Mutating a minibinder against a Streptomyces AraC-type domain

The starting design was a helical minibinder of 73 residues, modelled against an AraC-type arabinose-binding/dimerisation domain-containing protein from Streptomyces. Every structure and outcome here is a prediction, and none rests on measurement.

Target: MVAVVTLADGDSSNPADGAPVPRILFDTGALEELGPASTGAVWRLSEPGRQIDANIVRIPSGQRVETHAEPDLDVLLLVVAGDGTLVTPAEPYPLGEGSLVWLPHGSTRGLEAGKQGMSYLTVHRRRPGMRIQPAESRDRGPDRPRP

Starting binder: HRKTAVERLGDGLEEYVKGRGYSPEILEKIKKLREGKLTKSEAYELIKEVAAGDPEEYKNMMREFEKALKEDQ

Here is the predicted structure of the unmutated complex.
Amino acid sequence: MVAVVTLADGDSSNPADGAPVPRILFDTGALEELGPASTGAVWRLSEPGRQIDANIVRIPSGQRVETHAEPDLDVLLLVVAGDGTLVTPAEPYPLGEGSLVWLPHGSTRGLEAGKQGMSYLTVHRRRPGMRIQPAESRDRGPDRPRP
Amino acid sequence: HRKTAVERLGDGLEEYVKGRGYSPEILEKIKKLREGKLTKSEAYELIKEVAAGDPEEYKNMMREFEKALKEDQ
Repeated sequence: MVAVVTLADGDSSNPADGAPVPRILFDTGALEELGPASTGAVWRLSEPGRQIDANIVRIPSGQRVETHAEPDLDVLLLVVAGDGTLVTPAEPYPLGEGSLVWLPHGSTRGLEAGKQGMSYLTVHRRRPGMRIQPAESRDRGPDRPRP
Repeated sequence: HRKTAVERLGDGLEEYVKGRGYSPEILEKIKKLREGKLTKSEAYELIKEVAAGDPEEYKNMMREFEKALKEDQ
């Protein structure tokens, strides 16, 4: 279902009256201007009300994303610059610019940057926001004075 | 052992940042937070750093942390 909502009166001089407007968010050519030590997310999709999350991340040469499991999210990963290695429990896979990687939920994976470093885009469904567990989250079973 | 709101914030941030490409410096601060080695003031600053550029998430993180602090009262 496509909800077409016109919030402007058609003659508004302010096009930002809350209408959803497509726009360019990032130019990967800008990655060439990052310093060699630049690390982490260089861009995150942060649009209010978004239904997906996306990040562009750089890992400098000699650095890695530690192997981990993502239990809840299927992730598409596209290498947009540089090279590296996808680390899996089975075997490593070389990555280069244009490598499109499927990272299914529950899989164990890591990343290692190659000699040029590696920059990549990730896309997945919007994660729930950060949550903090209640003060008592441990199951403490009752004391066991009886067998 | 019962975790403080600061330590529980650290656990929440640790889970939040997985796969999001945060720098080693941010990850180290989160580790210190989980170990109870940061003050409440430093925890607020770390929230600002982690949620930088995402006003909706910043508001969510602040709400969660304030709730956790009230639970510790």

The binder's first and fourth helices held the target's loop from R126 to A135. Binder L9, Y16, M61, F65 and A68 gathered around target M130 and I132, while binder D54 and E56 formed salt bridges with target R50 and R126. The loop after the first helix reached target A41, R44 and R127. Each variant was made from the incumbent, the best design so far, and compared with it.

The D54Y/A68W variant was predicted to bind the target far worse. Binder D54 had lain against target S46 and paired with R50, and binder A68 had touched target I132. The variant could not be placed reliably, so lost charge pairing and crowding by the new rings were only possible explanations.

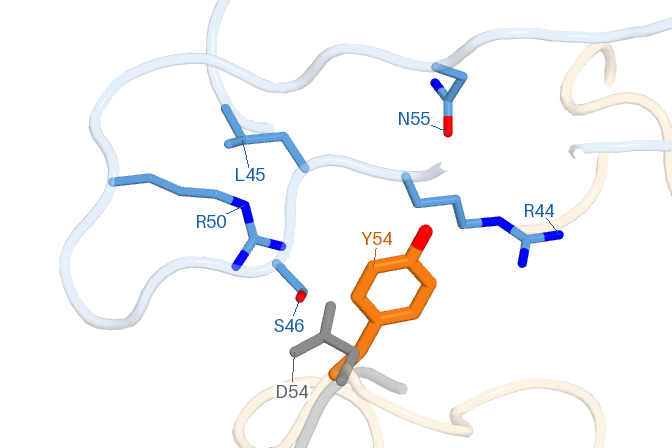
D54Y on the earlier pose near target S46 and R50, with the old side chain gray, the new one orange and target residues blue. Here and below, any dashes link polar atoms that lie close in one sampled model; some don't hold up in repeat predictions, and the text doesn't count them.

Relative to the incumbent, L13H/R20F made a poorer predicted binder. Binder L13 had grazed target M130, and binder R20 had rested against target R127 despite their like charges. Removing that repulsion did not rescue this pair, and no dependable arrangement emerged to explain why.

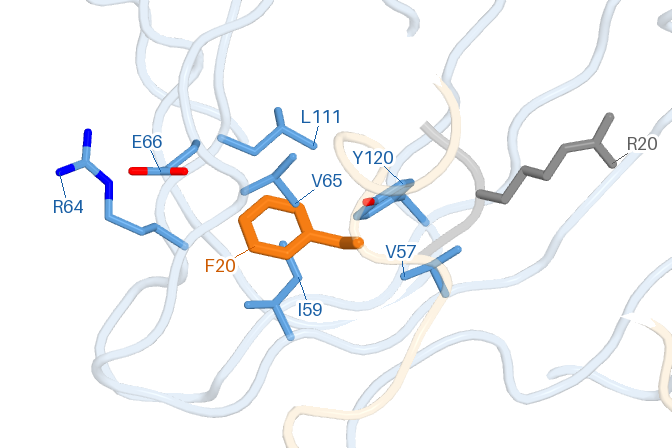
R20F laid onto the earlier pose, with target V57, I59 and Y120.

With L13A/Y22Q, the modelled hold on the target was looser. Alanine at binder position 13 brushed target M130 much as leucine had. Binder Y22 had leaned on target R44, whereas glutamine only skimmed G40, A41 and R44. An aromatic ring offers arginine a broad face, and losing it plausibly mattered.

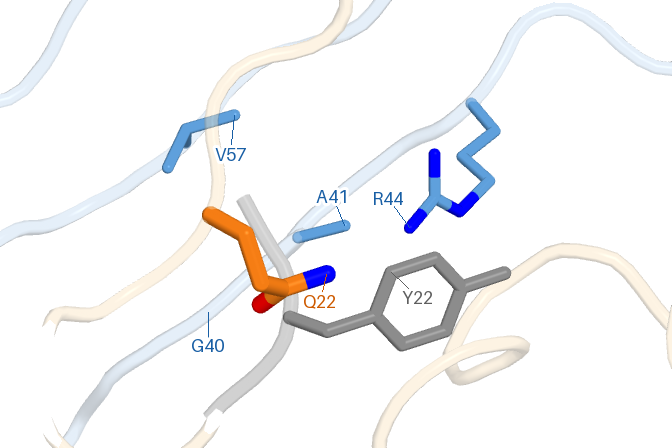
Y22Q beside target G40, A41 and R44.

For E56K/E64L, the takeaway was that predicted binding deteriorated sharply. Binder E56 had touched target P48, hydrogen-bonded to the G49 backbone and paired with R126; binder E64 had lain along target M130 to I132. No trustworthy pose resulted, but lysine facing an arginine suggested repulsion at position 56.

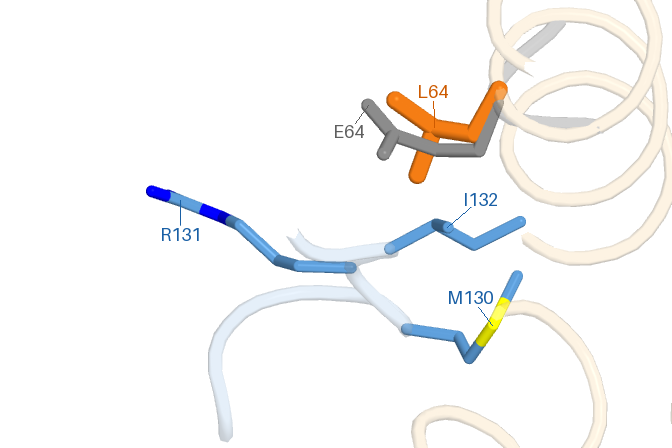
E64L laid onto the earlier pose, with target M130, R131 and I132.

Applied to this binder, G21N/N60E was predicted to be detrimental. Position 21 lost its backbone hydrogen bond with target A41, and position 60 exchanged its bond to the target M130 backbone for glancing contact with G49 and R126. The binder moved, and its E57 replaced E56 as the partner of target R126. Unlike asparagine, glutamate cannot normally donate a hydrogen bond, which may have contributed.

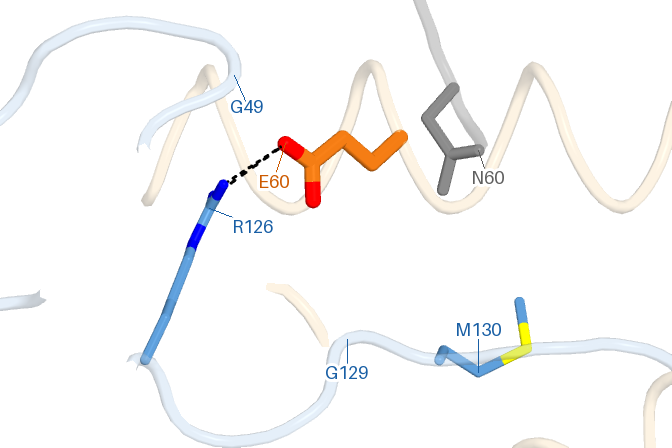
N60E among target G49, R126 and M130.

The R8A/E71M variant was expected to bind about equally well. Binder R8 had bonded to the target Q133 backbone and covered P134 and A135, while alanine merely grazed I132. Methionine lost binder E71's bond to the target A135 backbone. This end of the interface apparently contributed little, and the starting design remained the incumbent.

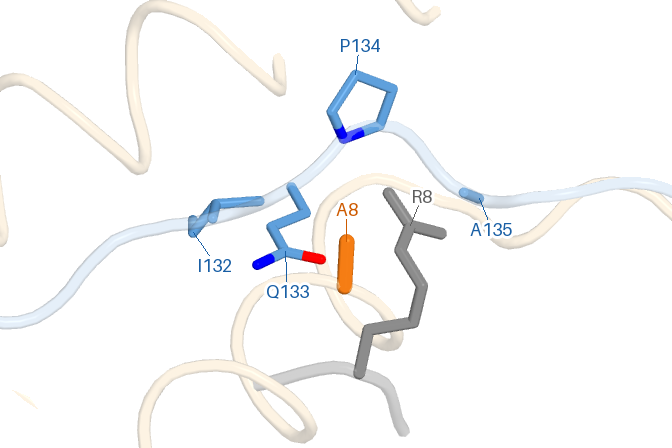
R8A beside target I132, Q133, P134 and A135.

Compared with the incumbent, G21R/E56Q gave a poorer predicted binder. Arginine at position 21 found no lasting partner, and the backbone bond with target A41 vanished as the binder shifted. Binder Q56 still touched target P48 but lost the links to G49 and R126. Glutamine keeps glutamate's size without its charge, which hinted that the charge mattered.

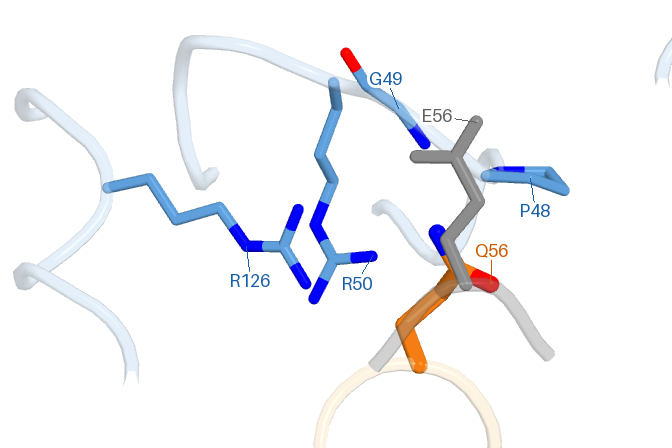
E56Q with target P48, G49 and R126.

Under Y22I/E71K, the computed hold was looser. Binder Y22 had met target R44 and binder E71 the target A135 backbone; the new contacts were uncertain. Since position 71 had already tolerated methionine, suspicion fell on the lost ring, although lysine could have had its own cost.

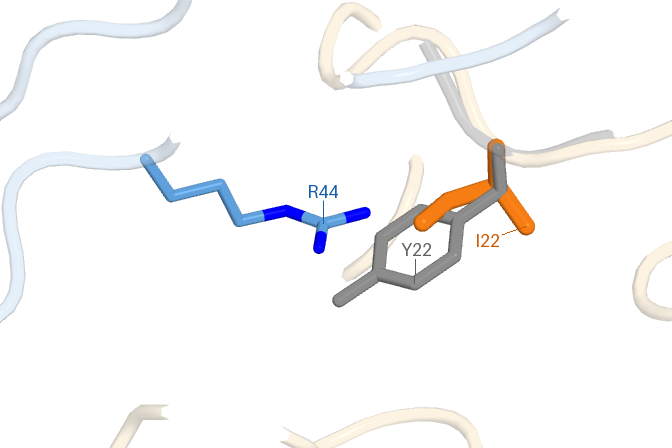
Y22I laid onto the earlier pose beside target R44.

Predicted binding deteriorated with D54T/E57V. Binder D54 had paired with target R50, and binder E57 had touched target G129 and bonded to the M130 backbone. Threonine cannot form a salt bridge, and valine has no polar tip. Either loss might have mattered, but the model settled on no convincing placement.

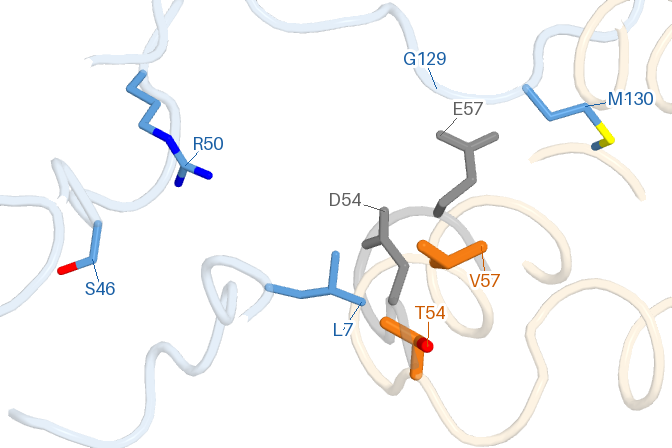
D54T and E57V with target S46, R50, G129 and M130.

G19H/G21N was predicted to be beneficial. Binder G19 had had no stable partner, whereas histidine reached target R127. Binder N21 lay against target A41 in place of glycine's backbone bond. The binder resettled, bringing its Y16 to target G129 and its R20 into a bond with the P128 backbone. G21N had also appeared in a losing pair, so its effect seemed to depend on context. This variant became the incumbent.

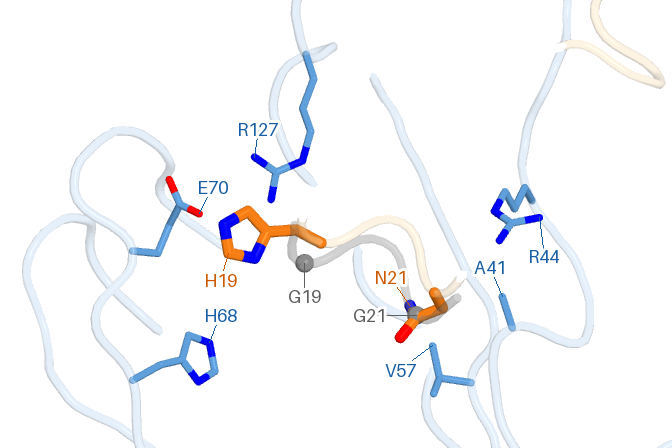
G19H and G21N near target A41, R44 and R127.

The Y16F/R20G variant bound about equally well in the prediction and was not kept. Binder F16 retained target M130 but left G129. Binder G20 kept the backbone bond to target R44 while losing R127 and P128, and binder H19 moved from target R127 to H68. Shedding an unfavorable positive charge may have offset the lost contacts.

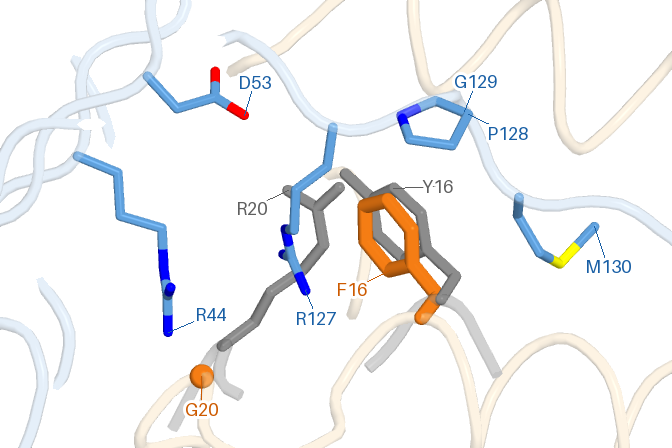
Y16F and R20G with target R44, R127, P128 and M130.

Relative to the incumbent, L13I/E64L made an equivalent predicted binder and was set aside. Isoleucine, like leucine in the incumbent, rested on target M130. Binder L64 still lined target M130 to I132, without glutamate's bond to the I132 backbone. Binder F65 and A68 left target I132, while binder R2 gained a salt bridge with target E136. This tolerance pointed toward E56K as the likelier cause of the E56K/E64L loss, albeit on a different background.

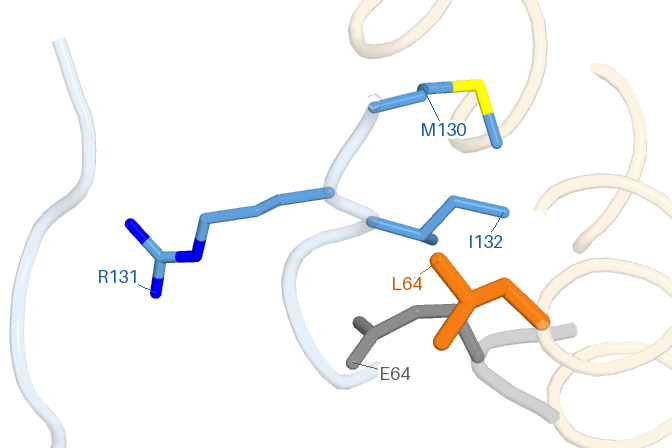
E64L alongside target M130, R131 and I132.

With L9I/E64K, the modelled hold was neither tighter nor looser, and the incumbent stayed. Binder I9 preserved the contacts with target M130 and I132. Binder K64 also touched both, bonding to the backbone of M130 instead of I132, although binder F65 and A68 again withdrew. Position 64 seemed to depend more on its carbon chain than on its charge.

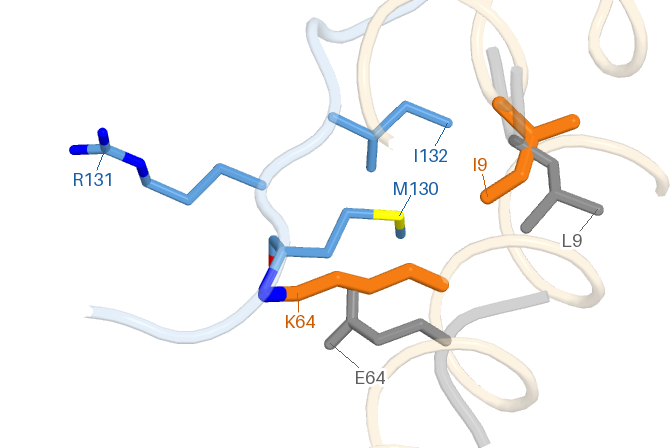
L9I and E64K around target M130, R131 and I132.

The takeaway for G12K/E57D was a steep decline in predicted binding. Binder G12 had sat just within reach of target M130 and R131, perhaps leaving too little room for lysine. Aspartate, shorter than binder E57, might have fallen short of the target M130 backbone. Without a credible pose, both ideas remained conjecture.

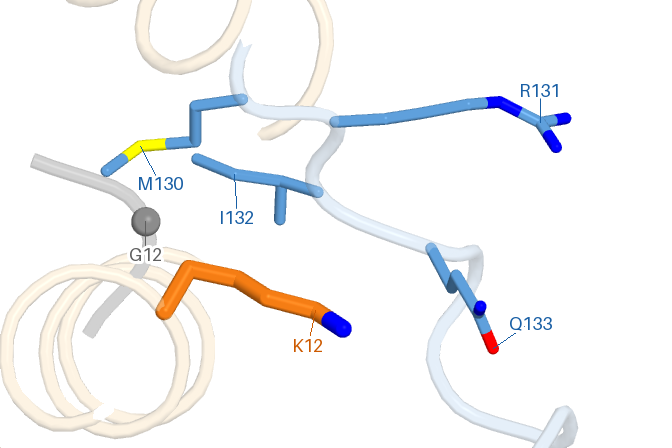
G12K near target M130, R131 and I132.

Applied to the incumbent, G12A/R20E was predicted to be beneficial and was carried forward. Alanine's methyl group met target M130 and I132, where glycine had made only faint contact with the loop. Binder E20 kept the backbone bond to target R44, gave up that to P128 and formed a salt bridge with R127. As the binder shifted, its Y16 engaged target R127, its H19 moved to target H68, and its E64 lost target R131 and the I132 backbone bond. Snugger packing and charge complementarity could both have helped.

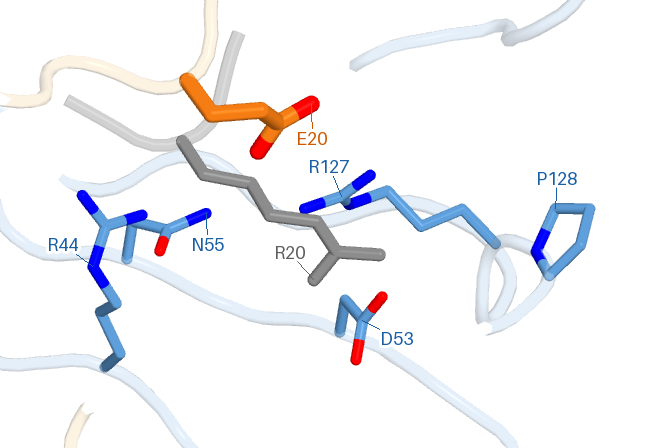
R20E with target R44, R127 and P128.

The Y16F/E57D variant was expected to bind far worse and had no reliable placement. Binder Y16 had contacted target R127, G129 and M130, and binder E57 the latter two. Y16F had been tolerated earlier alongside R20G, whereas E57D had now appeared in two large losses. The shortened acid was therefore the stronger suspect, though it was never tested alone.

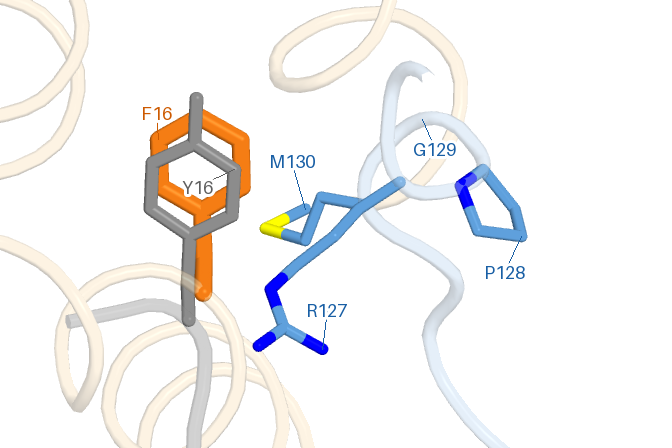
Y16F beside target R127, G129 and M130.

Against the incumbent, E20Q/E42Q made a better predicted binder and took its place. Binder Q20 replaced the salt bridge to target R127 with a hydrogen bond and kept its backbone bond to R44, so negative charge was apparently unnecessary there. Binder N60 gained a bond to target R131, and binder E64 recovered R131 and the I132 backbone, while binder Y16 left target G129. Position 42, in the third helix, had no persistent target contact before or after, so contacts could not explain any part it played.

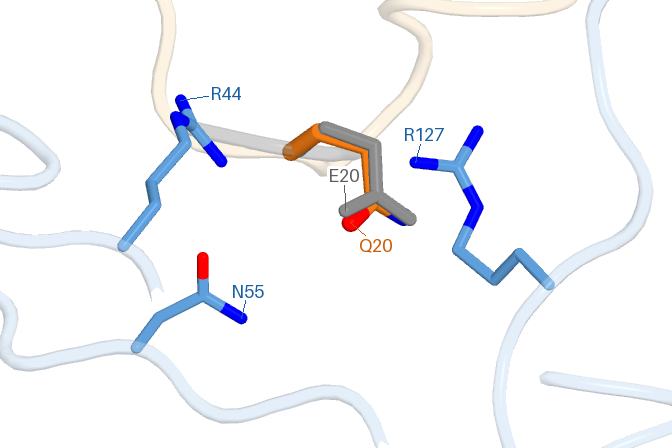
E20Q with target R44, N55 and R127.

With A12L/E15W, the computed hold was far looser. Binder A12 had nestled against target M130 and I132, and binder E15 had only brushed target R127. No dependable pose was found. Crowding at position 12 would fit the loss seen with G12K, but tryptophan might also have interfered.

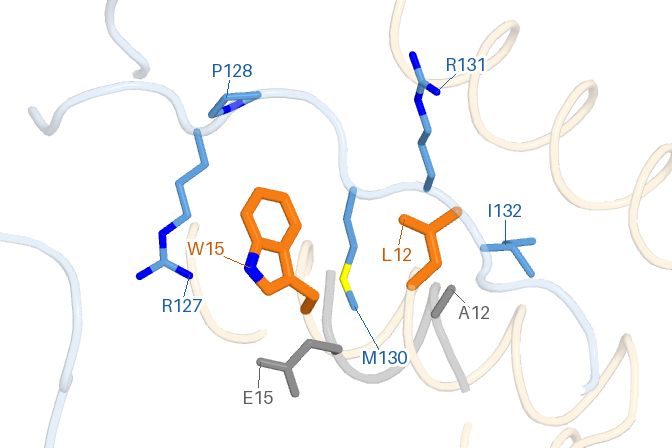
A12L and E15W near target R127, M130 and I132.

The best design overall was the E20Q/E42Q variant, carrying G12A/G19H/R20Q/G21N/E42Q relative to the start. It was predicted to bind far better than the starting design, with a confidently modelled interface.

Final binder: HRKTAVERLGDALEEYVKHQNYSPEILEKIKKLREGKLTKSQAYELIKEVAAGDPEEYKNMMREFEKALKEDQ

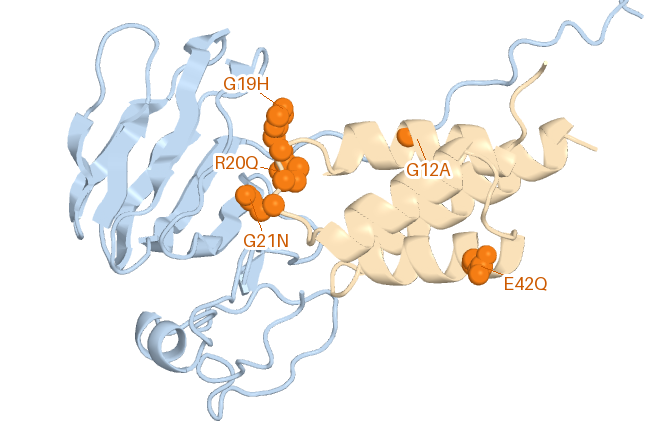
The final complex, with the target pale blue, the binder pale orange and side chains changed from the start as orange spheres.

Mutations always came in pairs, so preferences at single positions remained inferences. The predictions favored a nonpolar cradle for target M130 and I132, built from binder L9, A12, L13, Y16, M61, F65 and A68, with a small side chain at position 12. They favored acids at binder positions 54 and 56, facing target R50 and R126, with E57 and N60 bonding to the target M130 backbone. In the binder's loop, they favored H19 by target H68, a polar Q20 at target R127, N21 against target G40, A41 and V57, and aromatic Y22 on target R44. Binder positions 8, 64 and 71 appeared more forgiving. The changes to avoid, by these predictions, were bulk at position 12, loss of the ring at 22, removal of the acids at 54 and 56, and shortening of the glutamate at 57.